A methionine in a loop of the target, a DUF1579 domain-containing protein from Xanthomonadaceae, touches all three helices of the starting minibinder. Around it lie strands and loops carrying further methionines, aromatic rings and charged side chains. All structures here are models, and every statement about binding is a prediction drawn from them rather than a measurement.

Target sequence: MKLRHIAALTLGCLIATTASAHDPKTDAPPPMTPEQQAAMAAWQKASTPNERHQQLIAEFAGTWNTKMTSWMDPSAPPQVETGKSVNTAVLGGRQLRMDYSGQFMGQPFQGMGYTGYDNVTGKYFSTWSDNMSTGLFVAEGSYDAAGKVYNYTATMNDPMQNGAPVPVRETMRVVDKDHVTFEMYETRDGKERKSMQIEYTRAK

Starting binder: SQFSYLVGLLISAFQMLVEKNENGEATLEEMEKFLEKLEEQYKYSKNPDFKKILLMLYKELKEVIKEHKKKN

A model of the two together, with the target as the first chain:
Amino acid sequence: MKLRHIAALTLGCLIATTASAHDPKTDAPPPMTPEQQAAMAAWQKASTPNERHQQLIAEFAGTWNTKMTSWMDPSAPPQVETGKSVNTAVLGGRQLRMDYSGQFMGQPFQGMGYTGYDNVTGKYFSTWSDNMSTGLFVAEGSYDAAGKVYNYTATMNDPMQNGAPVPVRETMRVVDKDHVTFEMYETRDGKERKSMQIEYTRAK
Amino acid sequence: SQFSYLVGLLISAFQMLVEKNENGEATLEEMEKFLEKLEEQYKYSKNPDFKKILLMLYKELKEVIKEHKKKN
């Protein structure tokens, strides 16, 4: 994108005037202050996708076959079910929309979420909603480049415990270009336990 | 507070199955598979509160299956 759409750099060619006119054909633009110039540049930088957004697209966009393992109780066998995730770059590459379809206990399970990076807060984020609950799940996180893992934290409000907050930790590990592992941990009564794991394999 | 998020999903999935049956859209096979999964969880779970939920769903599904067999 060419920078000439930013008008701040033309201020140096204008002679300041004391007269105020109300015709845009004849008005000279007032000079921008250094603070105004900095604010415009800060907004442009904050609003523009960068290498972090590009990396999310490169790593996670596309169609994925999934194997979900879930523990309703840690002392009992898990449920193992297959599904599909279609992850689409949206909003001009600023976010990915995740559309999940599969089964849980043999019933159709559908989920949807968005993931991205907020240039202002410096945090990755992820949202989730599904057809078996009514809530909006919101997680924030960071990327560990050495481990190739995104680490998220969130809080779930448990309706079976009067809406009590439950700390949640999630990891999204990029194993290679075609394999990603998701894990979700819930902390209850001071004890962290894995409640869900999803193995993603890129579909052709 | 020993219930994972997945126990909530279990309750929702059960409701979906029962509604499917009320609409004439559930098969005996899928209901019996659901029942088998409930039995497995009950057999192995060491969580007494979860086992109460499982037993309640199990007994209700047994009645749903019984009524389904009478009608089909």
């Amino acid at each position: 994108m060419k920078l000439r759409h930013i008008a701040a750099l033309t201020l140096g060619c204008l002679i300041a005037t004391t007269a105020s006119a109300h015709d845009p054909k004849t008005d000279a633009p007032p000079p921008m202050t250094p603070e105004q110039q900095a604010a415009m540049a800060a907004w442009q930088k904050a609003s523009t996708p960068n290498e972090r957004h590009q990396q999310l697209i490169a790593e996670f966009a596309g169609t994925w076959n999934t194997k979900m393992t879930s523990w309703m109780d840690p002392s009992a066998p898990p449920q193992v079910e297959t599904g599909k995730s279609v992850n689409t770059a949206v909003l001009g590459g600023r976010q990915l929309r995740m559309d999940y379809s599969g089964q849980f206990m043999g019933q159709p399970f559908q989920g949807m979420g968005y993931t991205g990076y907020d240039n202002v807060t410096g945090k990755y984020f992820s949202t989730w909603s599904d057809n078996m609950s009514t809530g909006l799940f919101v997680a924030e996180g960071s990327y560990d480049a050495a481990g190739k893992v995104y680490n998220y934290t969130a809080t779930m409000n448990d309706p079976m415990q009067n809406g009590a907050p439950v700390p949640v930790r999630e990891t999204m590990r990029v194993v290679d270009k075609d394999h990603v592992t998701f894990e979700m941990y819930e902390t209850r009564d001071g004890k962290e336990r894995k409640s869900m794991q999803i193995e993603y394999t890129r579909a052709k | 507070s020993q219930f994972s998020y997945l126990v909530g999903l279990l309750i929702s999935a059960f409701q979906m199955l029962v509604e499917k049956n009320e609409n004439g859209e559930a098969t005996l096979e899928e209901m019996e598979k659901f029942l088998e999964k409930l039995e497995e969880q009950y057999k192995y779970s060491k969580n007494p509160d979860f086992k109460k939920i499982l037993l309640m769903l199990y007994k209700e599904l047994k009645e749903v299956i019984k009524e389904h067999k009478k009608k089909n």

That methionine is Met72. Below, residues numbered 70 or higher are the target's, and those numbered 50 or lower are the binder's. Each variant is built on and compared with the incumbent, the best design so far.

## Variant 1: S4N

Ser4, just before binder helix 1, hydrogen-bonds to the backbone of target Trp71 and Met72. Its mutation to asparagine is predicted to be tolerated, and the starting design stays. Asn4 keeps the Trp71 bond and rests against Met72 instead of bonding to it, apparently an even trade.

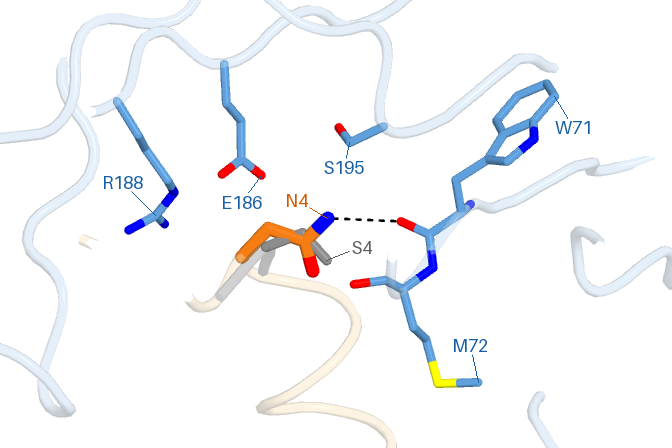
S4N near target Trp71 and Met72, with the old side chain gray, the new one orange and target residues blue, as in all close-ups. In every panel, a dashed line is a polar contact in that particular model; the text counts only contacts that most of the models share.

## Variant 2: L17A, K46H, F50W

Leu17 in helix 1 only grazes target Gln107, loop residue Lys46 contacts Ser75, and Phe50 in helix 3 lies against Met72 and Asp73. With all three mutated, predicted affinity falls sharply, and the variant is dropped. His46 adds a backbone hydrogen bond to Asp73 and Trp50 keeps the old partners, but the binder's N-terminus loses contacts with Met160, Gln161 and the Met72 backbone. The larger indole may shift the binder, though no mutation can be singled out.

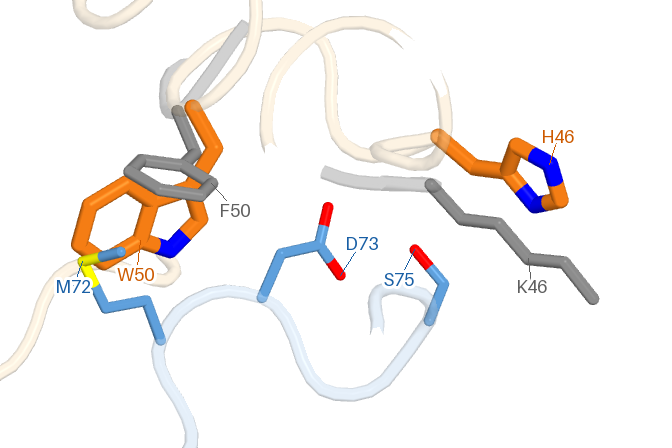
K46H and F50W with target Met72, Asp73 and Ser75.

## Variant 3: F3L

Phe3, in the N-terminal loop, sits against target Met160 while its backbone hydrogen-bonds to Arg188. The leucine variant ranks better and becomes the incumbent. Leu3 preserves both contacts. Nearby, Ser4 gives up its bond to Met72 and gains one to Glu186, and Tyr5 gains one to Ser133. A smaller hydrophobic side chain may let this segment settle more comfortably.

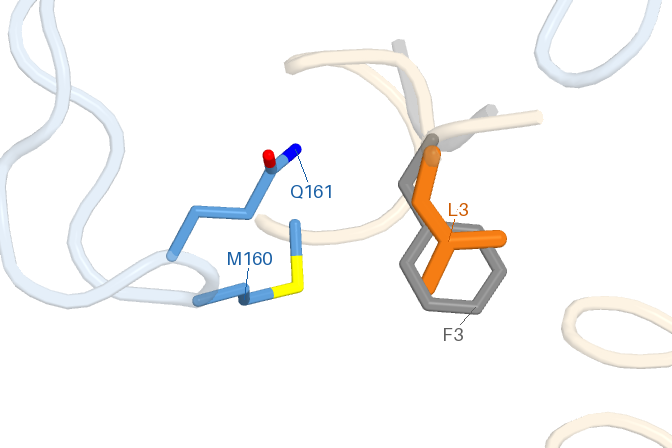
F3L beside target Met160 and Gln161.

## Variant 4: Y5N, L6T, N47Y

At the start of helix 1, Tyr5 touches target Met156 and hydrogen-bonds to Ser133 and Glu186, while Leu6 nestles among Ser70, Met72, Phe104 and Ser195. Loop residue Asn47 makes little contact. Computed binding goes down steeply, so none of the mutations is kept. Asn5 loses the Ser133 bond, and Thr6 exchanges all its packing for a hydrogen bond to the Trp71 backbone. Tyr47 reaches Asp73, Pro74 and Arg193, but this probably cannot offset the lost nonpolar contact.

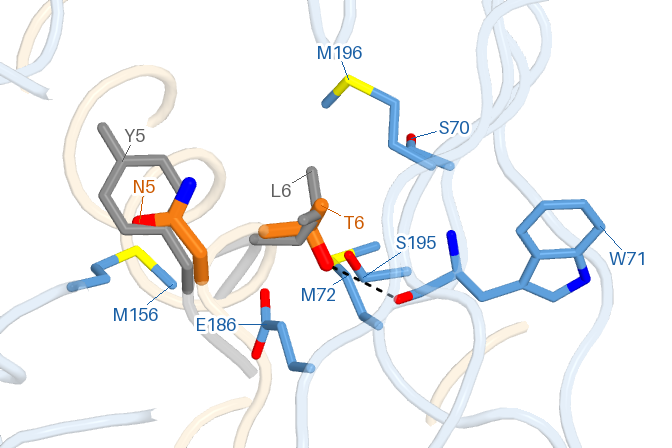
L6T and Y5N among target Ser70, Trp71, Met72, Met156 and Glu186.

## Variant 5: S12V, A13N, L17H

Along helix 1, Ser12 hydrogen-bonds to the backbone of target Met132, Ala13 fits against Gln107 and Met132, and Leu17 touches Gln107. The combination is predicted to be severely damaging and is discarded. Asn13 bonds to the Phe104 backbone and His17 to Gln107, but Val12 has no hydroxyl for Met132, and binder positions 9 and 13 lose their contact with that methionine. A looser hold on Met132 is one plausible cause.

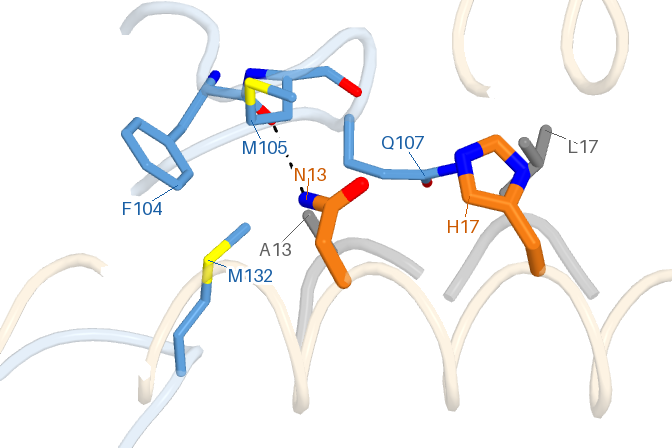
A13N and L17H with target Phe104, Met105, Gln107 and Met132.

## Variant 6: Y44H

Tyr44 in helix 2 lies over target Ala76 and Pro77. Histidine ranks about the same, leaving the incumbent in place. It covers the same two residues, suggesting that a smaller flat ring serves this loop equally well.

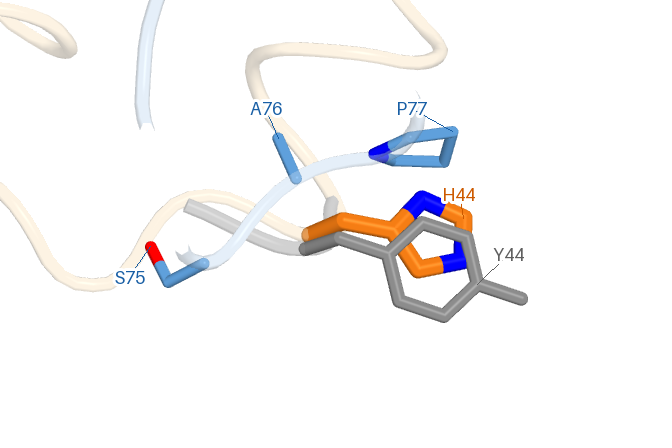
Y44H beside target Ser75, Ala76 and Pro77.

## Variant 7: M16I

Met16 in helix 1 reaches target Gln107, Pro108 and Met132. Predicted affinity holds steady with isoleucine, which is not adopted. The shorter, branched side chain misses Pro108 but retains the other two, and binder Glu30 gains a hydrogen bond to Gln107. These small changes may cancel.

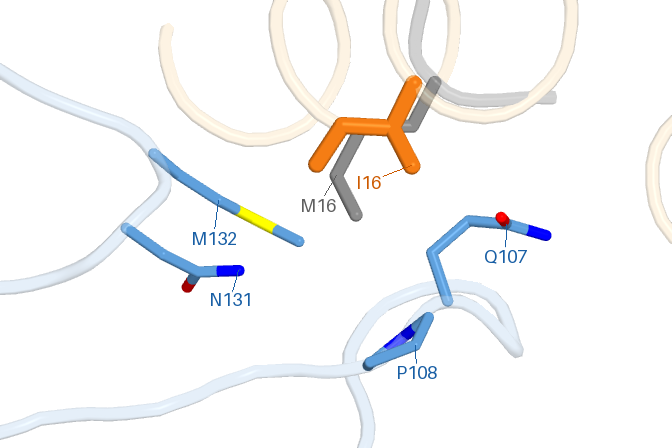
M16I near target Gln107, Pro108 and Met132.

## Variant 8: G8I, A13V, Y44R

Gly8 in helix 1 scarcely meets target Met160, Ala13 contacts Gln107 and Met132, and Tyr44 covers Ala76 and Pro77. This variant ranks worse and is set aside. Ile8 reaches Ser133 and Val13 adds Phe104 and Met105, while Arg44 loses Ala76. Binder Leu3 also leaves Met160, and Tyr5 loses its Ser133 bond. Extra bulk on the helix face may displace existing contacts, although the mutations are not separated.

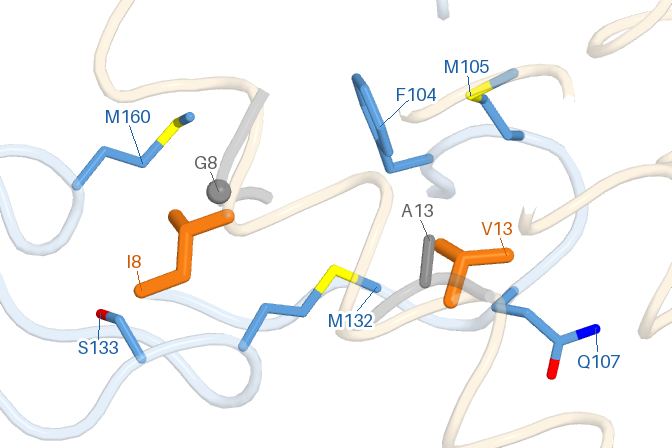
A13V and G8I with target Phe104, Met105, Gln107, Met132, Ser133 and Met160.

## Variant 9: F50D

Phe50 rests its ring on target Met72 and Asp73. With aspartate there, computed binding goes down, and phenylalanine is retained. Asp50 forms a salt bridge with Arg188, but abandons Met72 and puts a negative charge near Asp73. Several N-terminal hydrogen bonds also rearrange. Repulsion and lost packing probably outweigh the new ion pair.

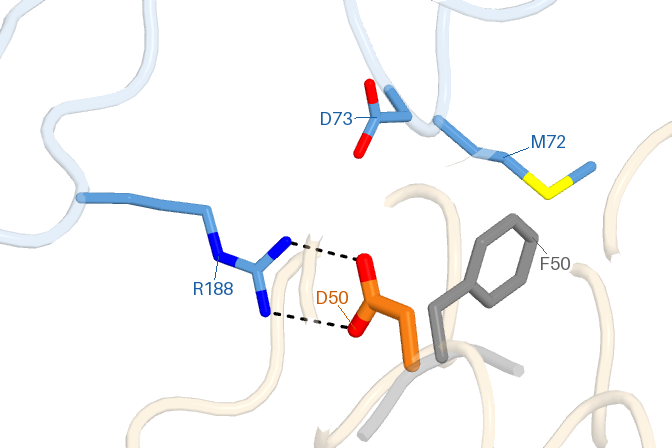
F50D with target Met72, Asp73 and Arg188.

## Variant 10: L3R

Leu3 contacts target Met160 through its side chain and Arg188 through its backbone. Arginine ranks far worse and is not carried forward. It moves to Met72 and Pro74, with its positive charge near Arg188, and binder Ser4 and Tyr5 both lose their bonds to Glu186. Repulsion likely unseats a segment that either phenylalanine or leucine can hold against Met160.

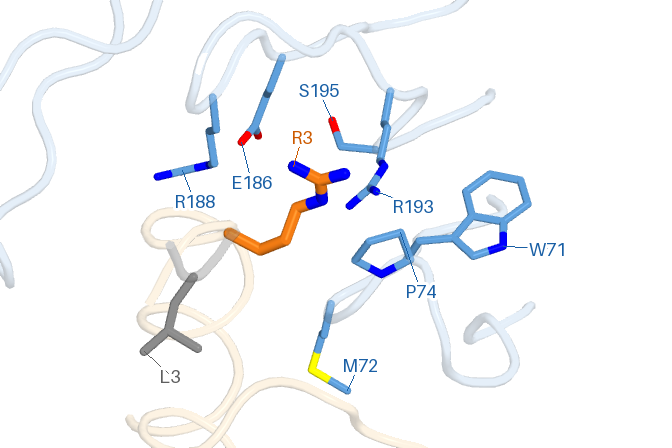
L3R among target Met72, Pro74, Glu186 and Arg188.

## Variant 11: Q2K, L9M, L17A

N-terminal Gln2 hydrogen-bonds to target Gln161 and touches Arg188 and Asp189. Leu9 in helix 1 lies against Phe104 and Met132, and Leu17 against Gln107. Together the mutations are predicted to be tolerated, and the incumbent stands. Lys2 loses the hydrogen bond and Ala17 most of its contact, whereas the longer Met9 also reaches Phe109. A gain may be balancing losses, or all three changes may be minor.

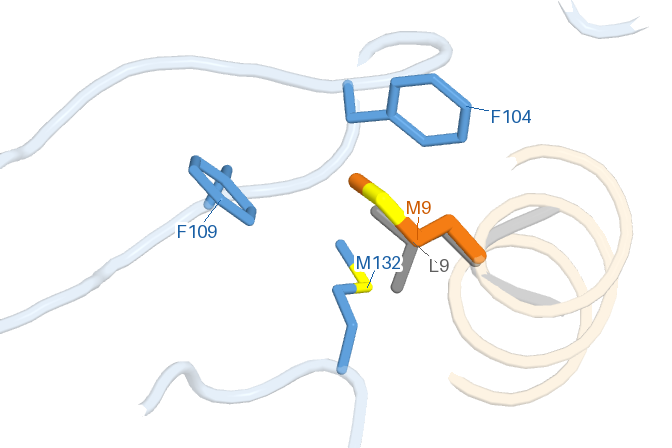
L9M with target Phe104, Phe109 and Met132.

## Variant 12: K20R

Lys20, far along helix 1, makes only glancing contact with target Gln107. Predicted affinity rises with arginine, and this variant takes over as incumbent. Arg20 hydrogen-bonds to Gln107, as now does the backbone of binder Leu17. The charge is unchanged, so the gain probably comes from the guanidinium group's longer reach and additional hydrogen-bond donors.

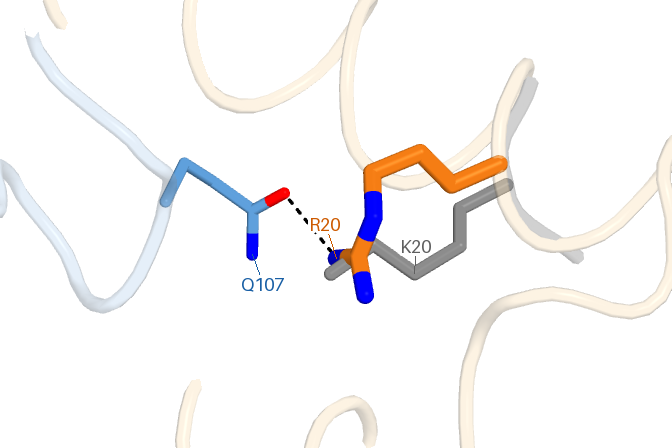
K20R beside target Gln107.

## Variant 13: R20L

Arg20 hydrogen-bonds to target Gln107 at the edge of the interface. Leucine is predicted to be strongly damaging, so arginine stays. Leu20 hardly reaches the glutamine, and the bond from the Leu17 backbone disappears too. This supports a role for the polar link, though lysine also lacked it, so the contacts may not explain the full size of the drop.

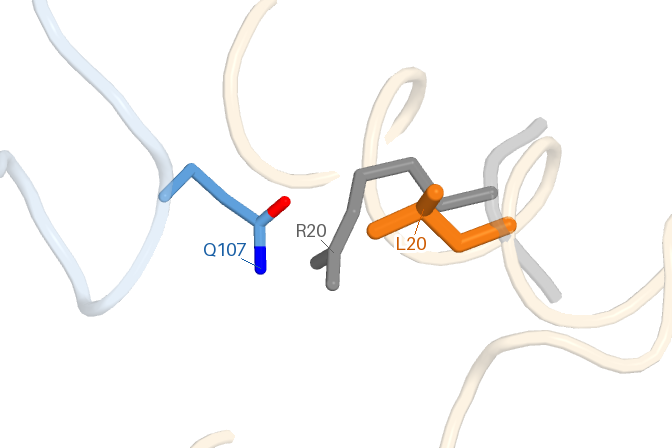
R20L beside target Gln107.

## Variant 14: M16I

In the Arg20 background, Met16 still touches target Gln107, Pro108 and Met132. Isoleucine again leaves computed binding about level and is not kept. Pro108 is lost as before, this time without a new bond from Glu30, so that contact appears dispensable.

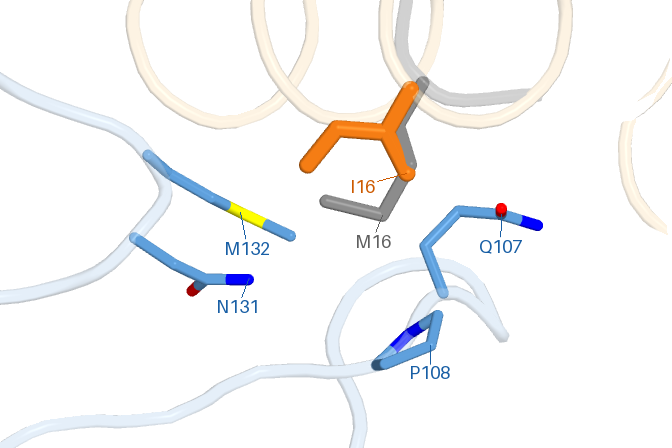
M16I with target Gln107, Pro108, Asn131 and Met132.

## Variant 15: S4N

Ser4 now hydrogen-bonds to target Glu186. The asparagine variant ranks alongside the incumbent without replacing it. Asn4 bonds to the Trp71 backbone and touches Met72, as in variant 1. Either polar anchor seems adequate.

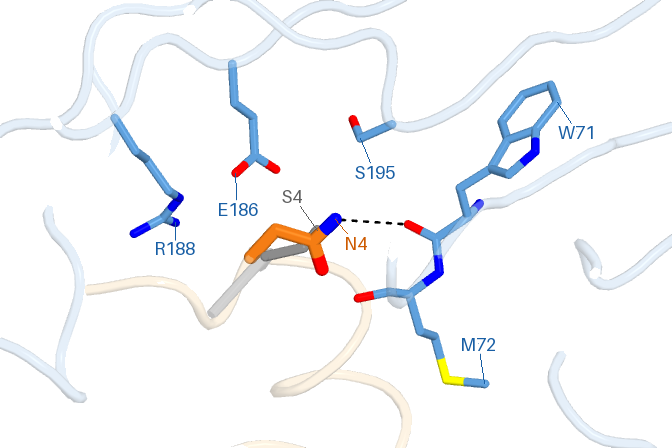
S4N with target Trp71, Met72 and Glu186.

## Variant 16: S4N, Y5R, L9M

Ser4 bonds to target Glu186, Tyr5 engages Ser133, Met156 and Glu186, and Leu9 touches Phe104 and Met132. Predicted affinity is essentially unchanged, as is the incumbent. Asn4 turns to Trp71, Met9 adds Phe109, and Arg5 forms a salt bridge with Asp130 while keeping Ser133 and Met156. Possibly offsetting these gains, position 5 loses its backbone bond to Glu186, binder Met16 loses packing, and a salt bridge from binder Lys37 to Glu81 breaks.

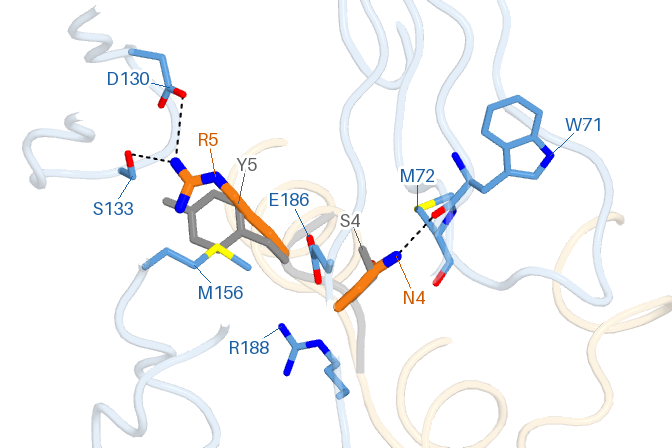
Y5R and S4N among target Trp71, Met72, Asp130, Ser133, Met156 and Glu186.

## Variant 17: S4N, L6P, L9M

Ser4 and Leu9 start from the same contacts, and Leu6 lies against target Ser70, Met72 and Phe104. The set is predicted to be advantageous, and all three mutations enter the incumbent. Asn4 bonds to the Trp71 backbone, Pro6 fits against Ser70, Trp71, Met72 and Ser195, and Met9 spans Phe104, Phe109, Met132 and Met196. Binder Tyr5 gains a bond to Asp130.

Proline suits the first turn of a helix, where its missing amide hydrogen costs little, and its compact ring may leave room for Met9. L6P is the only new mutation here, but it is never tested alone, so the credit belongs to the combination.

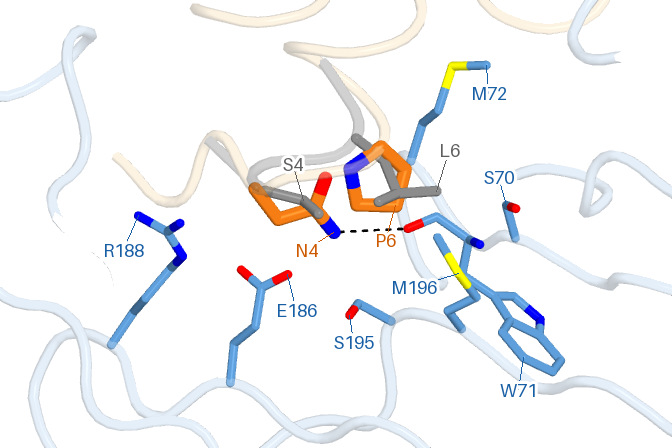
L6P and S4N with target Ser70, Trp71, Met72, Ser195 and Met196.

## Variant 18: Y5H

Tyr5 hydrogen-bonds to target Asp130, rests on Met156 and bonds to Glu186 through its backbone. Histidine is predicted to be tolerated but does not displace it. His5 loses only the Asp130 bond, which therefore seems to contribute little.

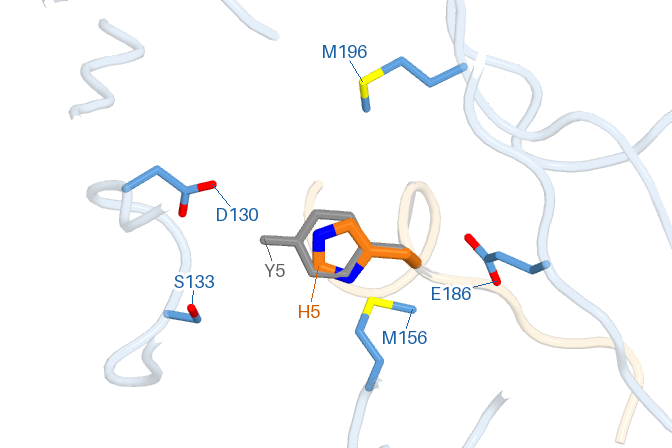
Y5H near target Asp130, Met156 and Glu186.

## The final design and what the target favors

The best design overall is variant 17, carrying F3L, S4N, L6P, L9M and K20R. It ranks far better than the start, and its interface is predicted with confidence.

Final binder: SQLNYPVGMLISAFQMLVERNENGEATLEEMEKFLEKLEEQYKYSKNPDFKKILLMLYKELKEVIKEHKKKN

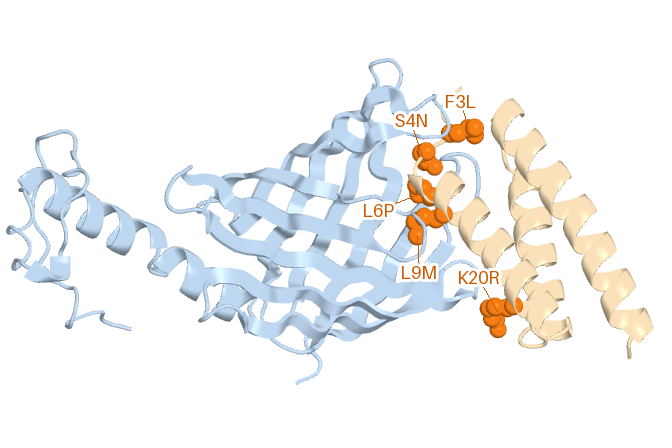
The final complex, with the target pale blue, the binder pale orange and the side chains that differ from the start as orange spheres.

The predictions favor a nonpolar core with polar anchors at both ends of helix 1. Binder Pro6, Val7, Leu10 and Phe50 surround target Met72, Met9 reaches Phe104, Phe109, Met132 and Met196, and Leu10 and Phe34 meet Met105. Proline at position 6 and methionine at 9 are favored as a set with Asn4. The clearest individual preferences are for leucine at position 3, against Met160, and arginine at 20, bonded to Gln107.

Other positions allow more freedom: serine or asparagine at 4, tyrosine or histidine at 5 and 44, and methionine or isoleucine at 16.

The predictions disfavor arginine at position 3 near target Arg188, aspartate at 50 near Asp73, and leucine at 20. Less certainly, since these mutations come only in groups, they argue against threonine at 6, removing the Ser12 hydroxyl, and enlarging Gly8, Ala13 or Phe50. New hydrogen bonds and salt bridges seldom appear to pay when they come at the cost of existing packing.